# Mutational analysis of a nanobody against basic phospholipase A2 B

Target, basic phospholipase A2 B from Gloydius halys: SLLQFRKMIKKMTGKEPVVSYAFYGCYCGSGGRGKPKDATDRCCFVHDCCYEKLTGCDPKWDDYTYSWKNGTIVCGGDDPCKKEVCECDKAAAICFRDNLKTYKKRYMTYPNILCSSKSEKC

Starting nanobody: EVQLVESGGGLVQPGRSLTLSCAASGFNGHLMKMGWYRQAPGKQRELVAAIVRGFKVKADSVKGRFTISRDNAKNSIYLQMNSLRPEDTALYYCAAKSEHMADEYWGQGTQVTVSS

Backbone model:
Amino acid sequence: SLLQFRKMIKKMTGKEPVVSYAFYGCYCGSGGRGKPKDATDRCCFVHDCCYEKLTGCDPKWDDYTYSWKNGTIVCGGDDPCKKEVCECDKAAAICFRDNLKTYKKRYMTYPNILCSSKSEKC
Amino acid sequence: EVQLVESGGGLVQPGRSLTLSCAASGFNGHLMKMGWYRQAPGKQRELVAAIVRGFKVKADSVKGRFTISRDNAKNSIYLQMNSLRPEDTALYYCAAKSEHMADEYWGQGTQVTVSS
């Protein structure tokens, strides 16, 4: 679920998930269009594409099974769709951590009107 | 329907102050981001200052001169603009976005003109 994803983000990055990522760039948070602004925004673009492949569950509301082993996220459970949501969220949280060096505060509140109308294809 | 209404713009001399106000109405739930953006002729719209869950972000060009505040009970934000300069001349827009909706809401803008 979205709440589980936020917990992953907080633990992987140390940043407050809503403040730092819910409105970042062109793709982080609700909606998305145009060209991703930077590596962090591209994490969100890839995450959006990951969700687009899923059928049979709701990534926002459905809880998946996961655990932490040696600082690593391990996705589990019996539901293939929910397990894939977990893998999408895991990949994004790792991507955010790996790109913290280029994270830009000026993109935290990036207005969607400045994102081009032509969306990049998954 | 969400509406954002800006007020407080006008013509002022350099070094003077203005306060901009923006009131949001027609919204169910929490506006997680509210902020001020400006657009000078021939330039892209740019961040001036914003609040995301109480965290304040300001453009470097206005640090020390502009202050953003929020009244959650009135769903309003304010921009105190001190020591105004001619380069602050722009159309100032209020914008808001909730965590729950993809849509970004904008006011119609209020003009600030700083000249002798």

Residues are numbered sequentially along each chain, without an antibody scheme. The starting binder covered a hydrophobic patch formed by target Val18, Val19 and Phe23, together with the target segment from Met108 to Ile113. All structures and binding outcomes were computed, and none was measured. Each round mutated the best design up to that point, called the working design.

## 1. Lys33Val/Ala102Lys

Lys33 in CDR1 lay against target Phe23 and Thr109, while Ala102 in CDR3 grazed target Ser30, Gly31 and Asn112. In the double variant, predicted recognition improved, and it became the working design. Val33 kept both neighbours, Lys102 made no stable contact, and binder Tyr37 and Lys97 gained hydrogen bonds to the target. Valine plausibly suited the aromatic neighbour better than a charged residue, although neither mutation was isolated.

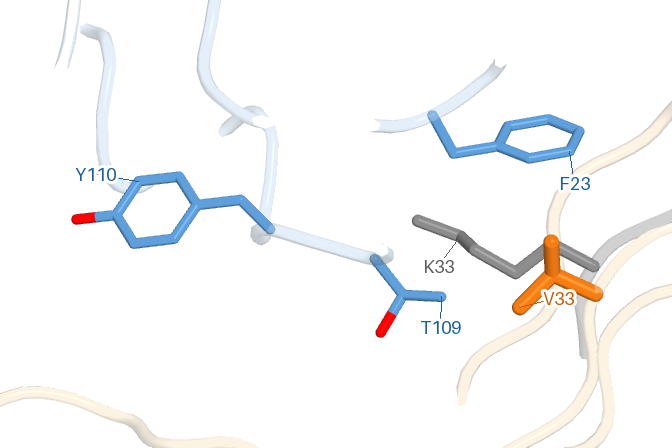
Lys33Val beside target Phe23, Thr109 and Tyr110, with the old side chain gray, the new one orange and target residues blue. Only one of the repeated predictions is pictured each time, with dashes for its possible hydrogen bonds; the text counts only contacts that most of the models share.

## 2. His100Glu/Met101Pro

In CDR3, His100 had no consistent partner and Met101 touched target Ser30. The mutated binder was predicted to bind slightly more strongly and was carried forward. Pro101 still met Ser30, and framework Asp60 gained a salt bridge to target Lys105. Proline may have stiffened the loop.

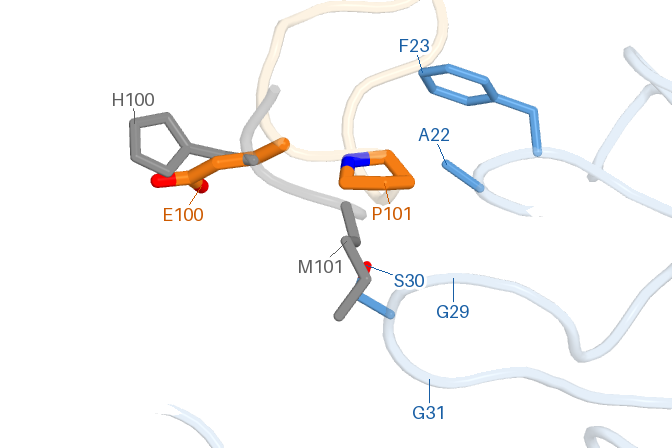
His100Glu/Met101Pro near target Phe23, Gly29, Ser30 and Gly31.

## 3. Lys58Tyr/Glu99Ala

Lys58 in CDR2 brushed target Lys105, and Glu99 in CDR3 lacked a stable contact. After mutation, computed affinity was about level, and the working design stood. Both new residues made only glancing contacts, and a salt bridge gained elsewhere may have offset one lost.

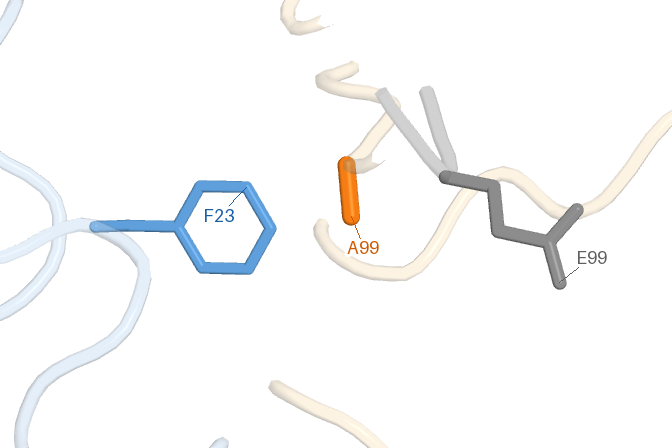
Glu99Ala beside target Phe23.

## 4. Met32Asp/Lys97Gly

Met32 and Lys97 both rested against target Phe23, and Lys97 also hydrogen-bonded to the target backbone at Thr109 and Tyr110. Given these mutations, the binder was expected to bind worse. Asp32 retained Phe23, but Gly97 held nothing, suggesting that lysine had usefully linked the two parts of the site.

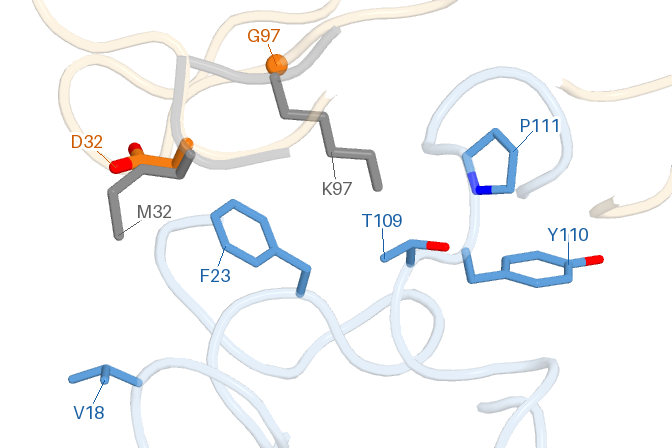
Met32Asp/Lys97Gly with target Phe23, Thr109 and Tyr110.

## 5. Glu104Asp

Glu104 in CDR3 lay against target Pro111 and Asn112 and hydrogen-bonded to the backbone of Asn112 and Ile113. Glu104Asp was predicted to be affinity-lowering. Aspartate kept only the bond to Asn112. With the same charge but one methylene fewer, it probably lacked reach.

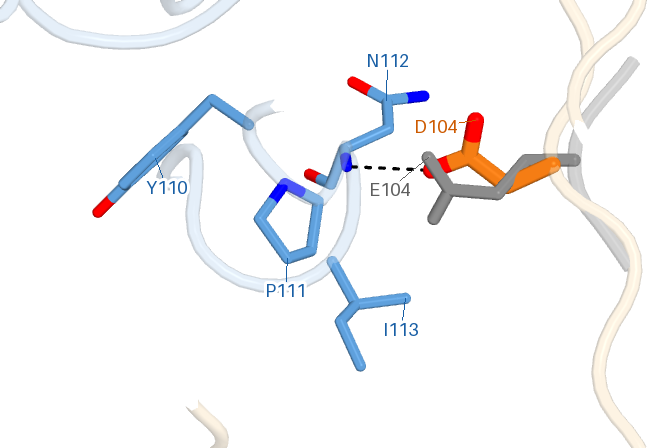
Glu104Asp beside target Pro111, Asn112 and Ile113.

## 6. Met32Asp

Met32, a CDR1 neighbour of target Phe23, was next mutated alone. Modelled recognition improved slightly, and Asp32 joined the working design. The Phe23 contact persisted, so the contacts did not explain the gain. The result did implicate Lys97Gly in the loss of round 4.

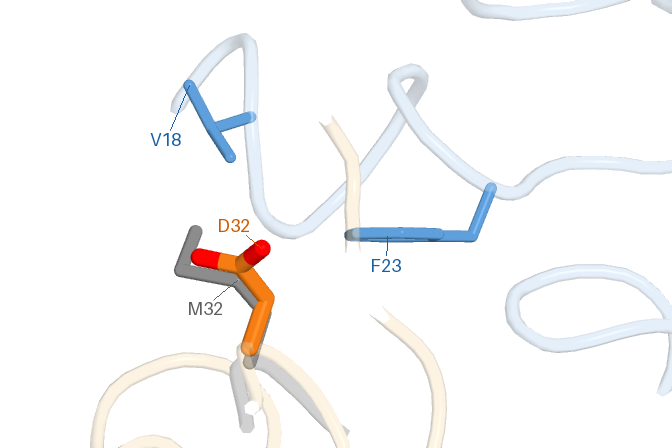
Met32Asp near target Val18 and Phe23.

## 7. Glu99Leu/Glu104Tyr

Glu99 now formed a salt bridge with target Arg6 and touched Phe23, while Glu104 held target Pro111 to Ile113. The variant was predicted to bind about as strongly and was not adopted. Leu99 kept Phe23, and Tyr104 leaned on Asn112 without hydrogen bonding. Nonpolar contact may have compensated for the lost polar interactions.

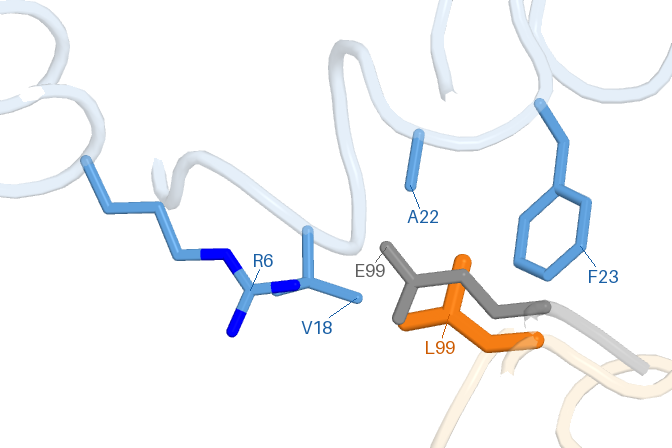
Glu99Leu near target Arg6 and Phe23.

## 8. Val57Trp/Lys102Leu

Val57 in CDR2 sat against target Lys105 and Met108, and Lys102 by now hydrogen-bonded to the backbone of target Ser30. After both mutations, the binder showed a loss in computed affinity. Trp57 added contact with target Arg106, while Leu102 touched Ser30 without bonding. Either the added bulk or the lost bond could have been responsible.

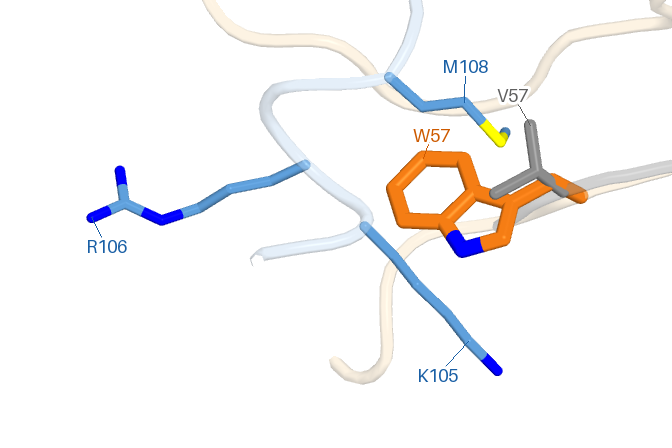
Val57Trp with target Lys105, Arg106 and Met108.

## 9. Lys97Ala/Glu99Ala

Both original residues touched target Phe23, with Lys97 also bonding to the target backbone and Glu99 pairing with target Arg6. With two alanines, the binder was expected to bind far worse. Both still reached Phe23, but those polar links vanished, despite a new backbone bond to target Ser30. Because Glu99Ala had been tolerated in round 3, losing lysine was the likelier cause.

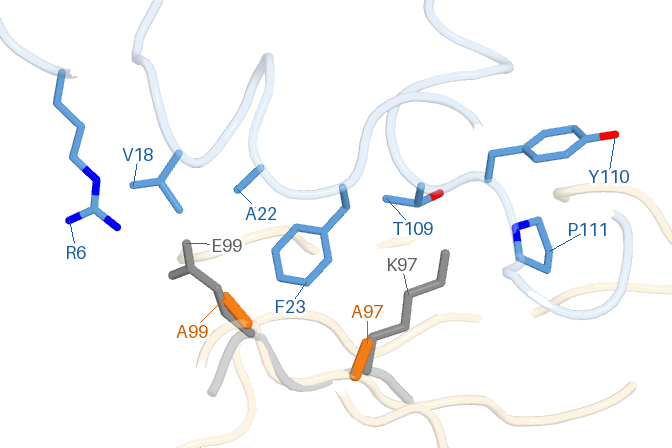
Lys97Ala/Glu99Ala with target Arg6, Phe23, Thr109 and Tyr110.

## 10. Arg53Ile/Glu99Tyr

Arg53 in CDR2 contacted target Val18, and Glu99 engaged target Arg6 and Phe23. The variant was modelled as affinity-preserving, leaving the working design unchanged. Ile53 kept Val18, while Tyr99 spread across target Leu2, Ala22, Phe23, Gly29 and Ser30. The broader contact perhaps only made up for the salt bridge.

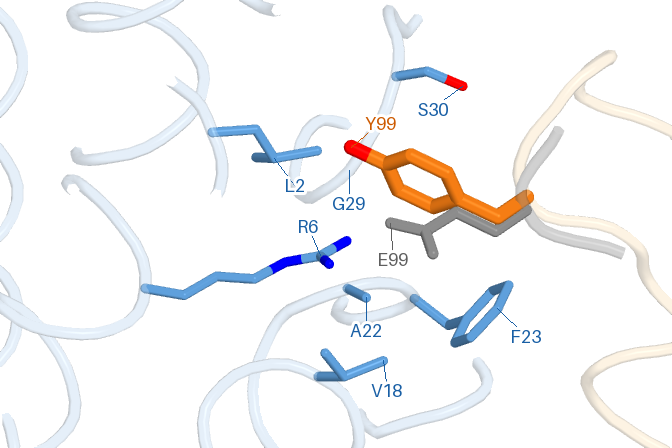
Glu99Tyr among target Leu2, Arg6, Ala22, Phe23 and Ser30.

## 11. Lys58Trp/Lys97Gly

Lys58 skimmed target Lys105, whereas Lys97 linked target Phe23, Thr109 and Tyr110. In this variant, predicted recognition was far poorer. Neither replacement made a lasting contact. The result again pointed to Lys97, although tryptophan may have added to the cost.

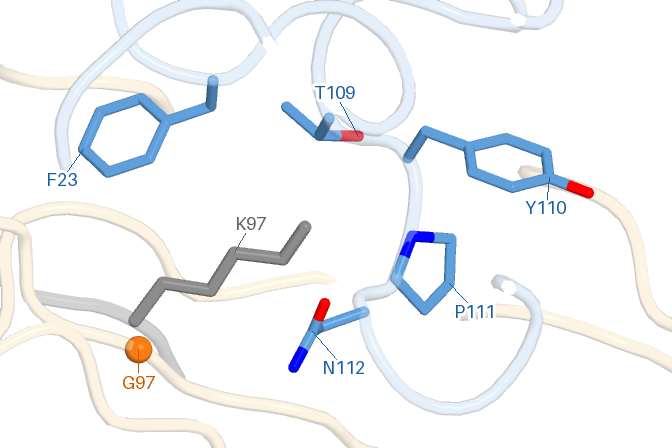
Lys97Gly with target Phe23, Thr109 and Tyr110.

## 12. Val57Ile/Glu104Asp

Val57 adjoined target Lys105 and Met108, and Glu104 spanned target Pro111 to Ile113. So mutated, the binder was predicted to bind less strongly. Ile57 lost Lys105 and Asp104 reached only Asn112, consistent with the cost of shortening seen in round 5.

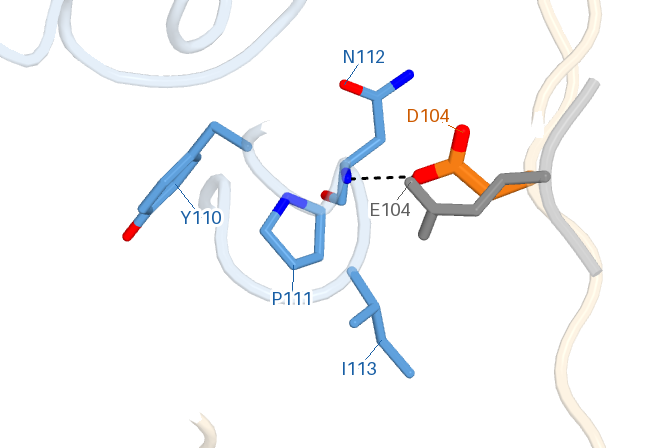
Glu104Asp near target Tyr110, Pro111, Asn112 and Ile113.

## 13. Val33Trp/Val57Glu

Val33 nestled against target Phe23 and Thr109, and Val57 against target Lys105 and Met108. After mutation, computed affinity fell sharply. Glu57 formed a salt bridge with Lys105, but Trp33 lost Phe23 and binder Tyr37 lost a hydrogen bond to Thr109. The indole may have been too large for this space.

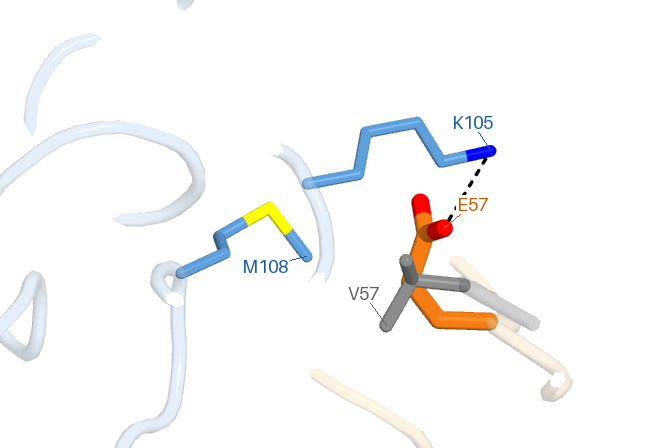
Val57Glu beside target Lys105 and Met108.

## 14. Asp32Trp/Lys58Arg

Asp32 touched target Phe23, and Lys58 lay at the fringe of target Lys105. Given this pair, the binder was expected to bind worse. Trp32 added target Val18, Arg58 had no stable partner, and binder Glu99 left Phe23. The larger ring possibly disturbed neighbouring side chains.

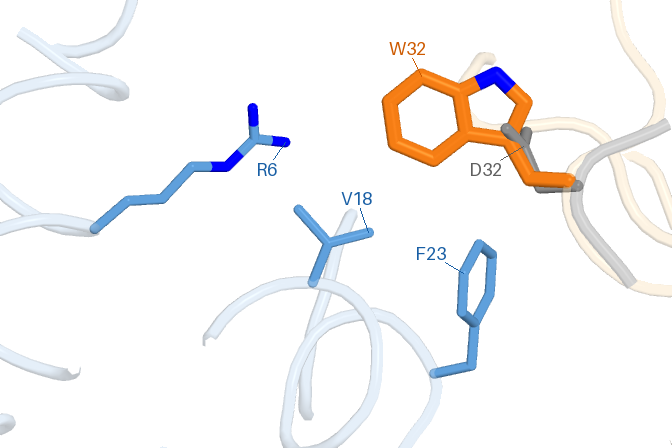
Asp32Trp near target Arg6, Val18 and Phe23.

## 15. Val33Leu

Val33, in contact with target Phe23 and Thr109, was enlarged by one carbon. The mutation was predicted to be affinity-lowering. Leucine kept both partners, while binder Val57 lost target Lys105. As both side chains are hydrophobic, valine's compact, branched shape probably fitted better.

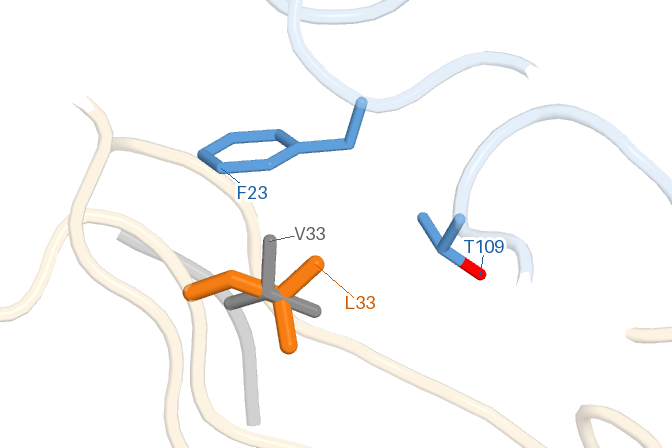
Val33Leu beside target Phe23 and Thr109.

## 16. Val33Phe/Val57Met

Val33 faced target Phe23 and Thr109, and Val57 faced target Lys105 and Met108. Modelled recognition was far poorer in the double variant. Phe33 retained its neighbours, while Met57 exchanged Lys105 for Thr109. Crowding at binder position 33 was again plausible, though not separable from the effect of methionine.

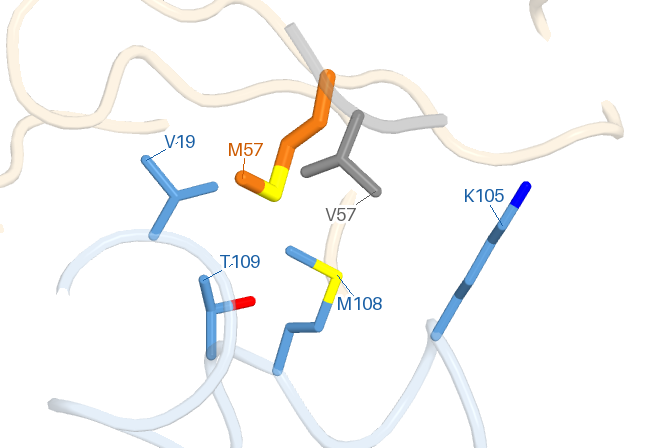
Val57Met with target Lys105, Met108 and Thr109.

## 17. Val57Trp

Val57, next to target Lys105 and Met108, was replaced on its own. The binder was predicted to bind less strongly. Tryptophan kept both contacts and added target Arg106, but framework Arg45 lost target Ile113. Accommodating the ring may have shifted the binder.

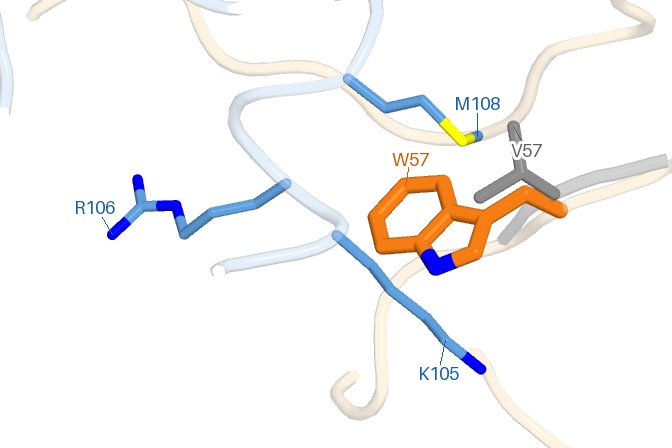
Val57Trp beside target Lys105, Arg106 and Met108.

## 18. Lys102Leu

Lys102 hydrogen-bonded to the backbone of target Ser30. After Lys102Leu alone, computed affinity dropped. Leucine touched Ser30, but its side chain cannot donate a hydrogen bond, which probably mattered at this loop. Each mutation from round 8 was thus unfavorable by itself.

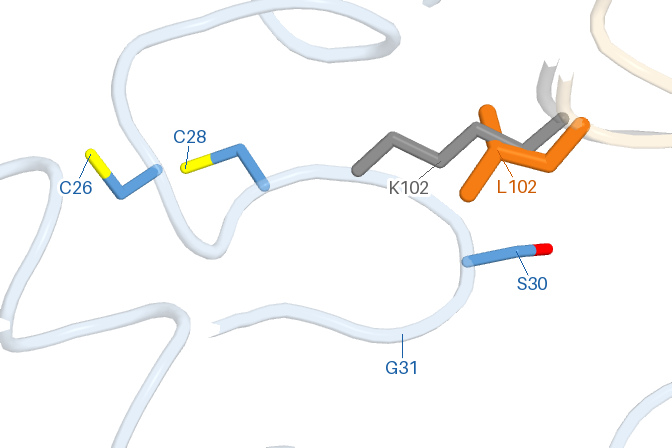
Lys102Leu near target Cys28, Ser30 and Gly31.

## 19. Val52Tyr/Lys102Gln

Val52 in CDR2 rested on target Val19 and Phe23, and Lys102 bonded to target Ser30. With both replaced, the binder was expected to bind worse. Tyr52 added target Val18 and Thr109, and Gln102 bonded to the target backbone at Ala22 and Ser30. However, binder Asp32 lost Phe23 and Glu99 lost its salt bridge, perhaps because tyrosine crowded the patch.

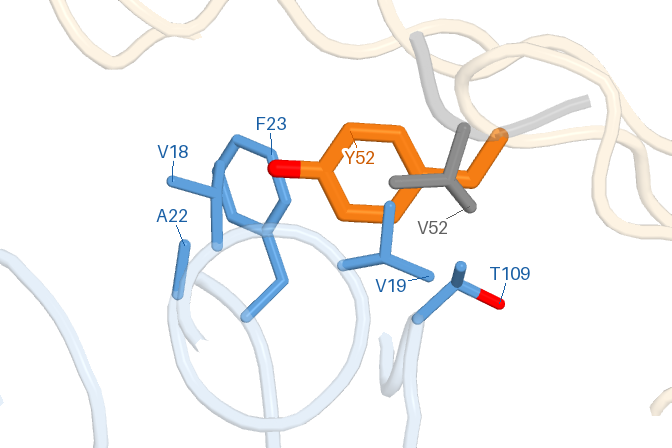
Val52Tyr among target Val18, Val19, Phe23 and Thr109.

## Final design and target preferences

The best design came from round 6 and carried Met32Asp/Lys33Val/His100Glu/Met101Pro/Ala102Lys. It was predicted to bind far better than the starting nanobody, with a confidently modelled interface.

Final sequence: EVQLVESGGGLVQPGRSLTLSCAASGFNGHLDVMGWYRQAPGKQRELVAAIVRGFKVKADSVKGRFTISRDNAKNSIYLQMNSLRPEDTALYYCAAKSEEPKDEYWGQGTQVTVSS

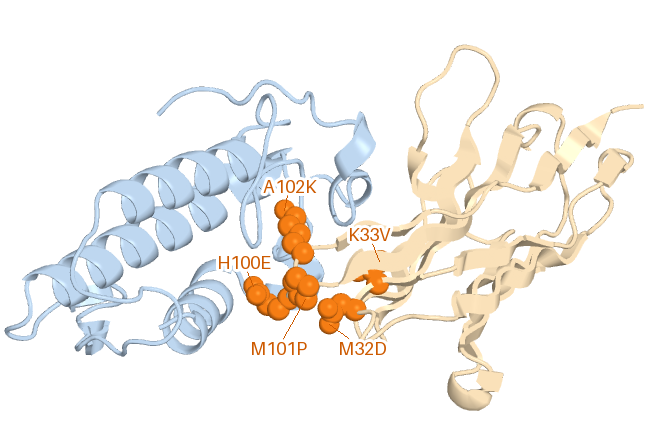
The final complex, with the target pale blue, the binder pale orange and side chains that differ from the start as orange spheres.

The predictions favored compact side chains over the target's hydrophobic surface: valine at binder position 33 against Phe23 and Thr109, at 57 against Met108 and, less certainly, at 52 against Val19. They favored long polar side chains for reaching the target backbone, above all binder Lys97 at Thr109 and Tyr110, along with Glu104 at Asn112 and Ile113, and Lys102 at Ser30.

Framework Tyr37 and Trp106 covered target Pro111 but were never varied. Binder Asp60 and Glu100 paired with target Lys105 and Lys60, respectively, and aspartate was slightly preferred to methionine at binder position 32. Binder positions 53 and 99 tolerated substitution in paired mutations, without gain.

The predictions disfavored enlarging binder Val33, placing tryptophan at 57, shortening Lys97 or Glu104, and replacing Lys102 with leucine. Close fit and polar reach appeared to count for more than added bulk.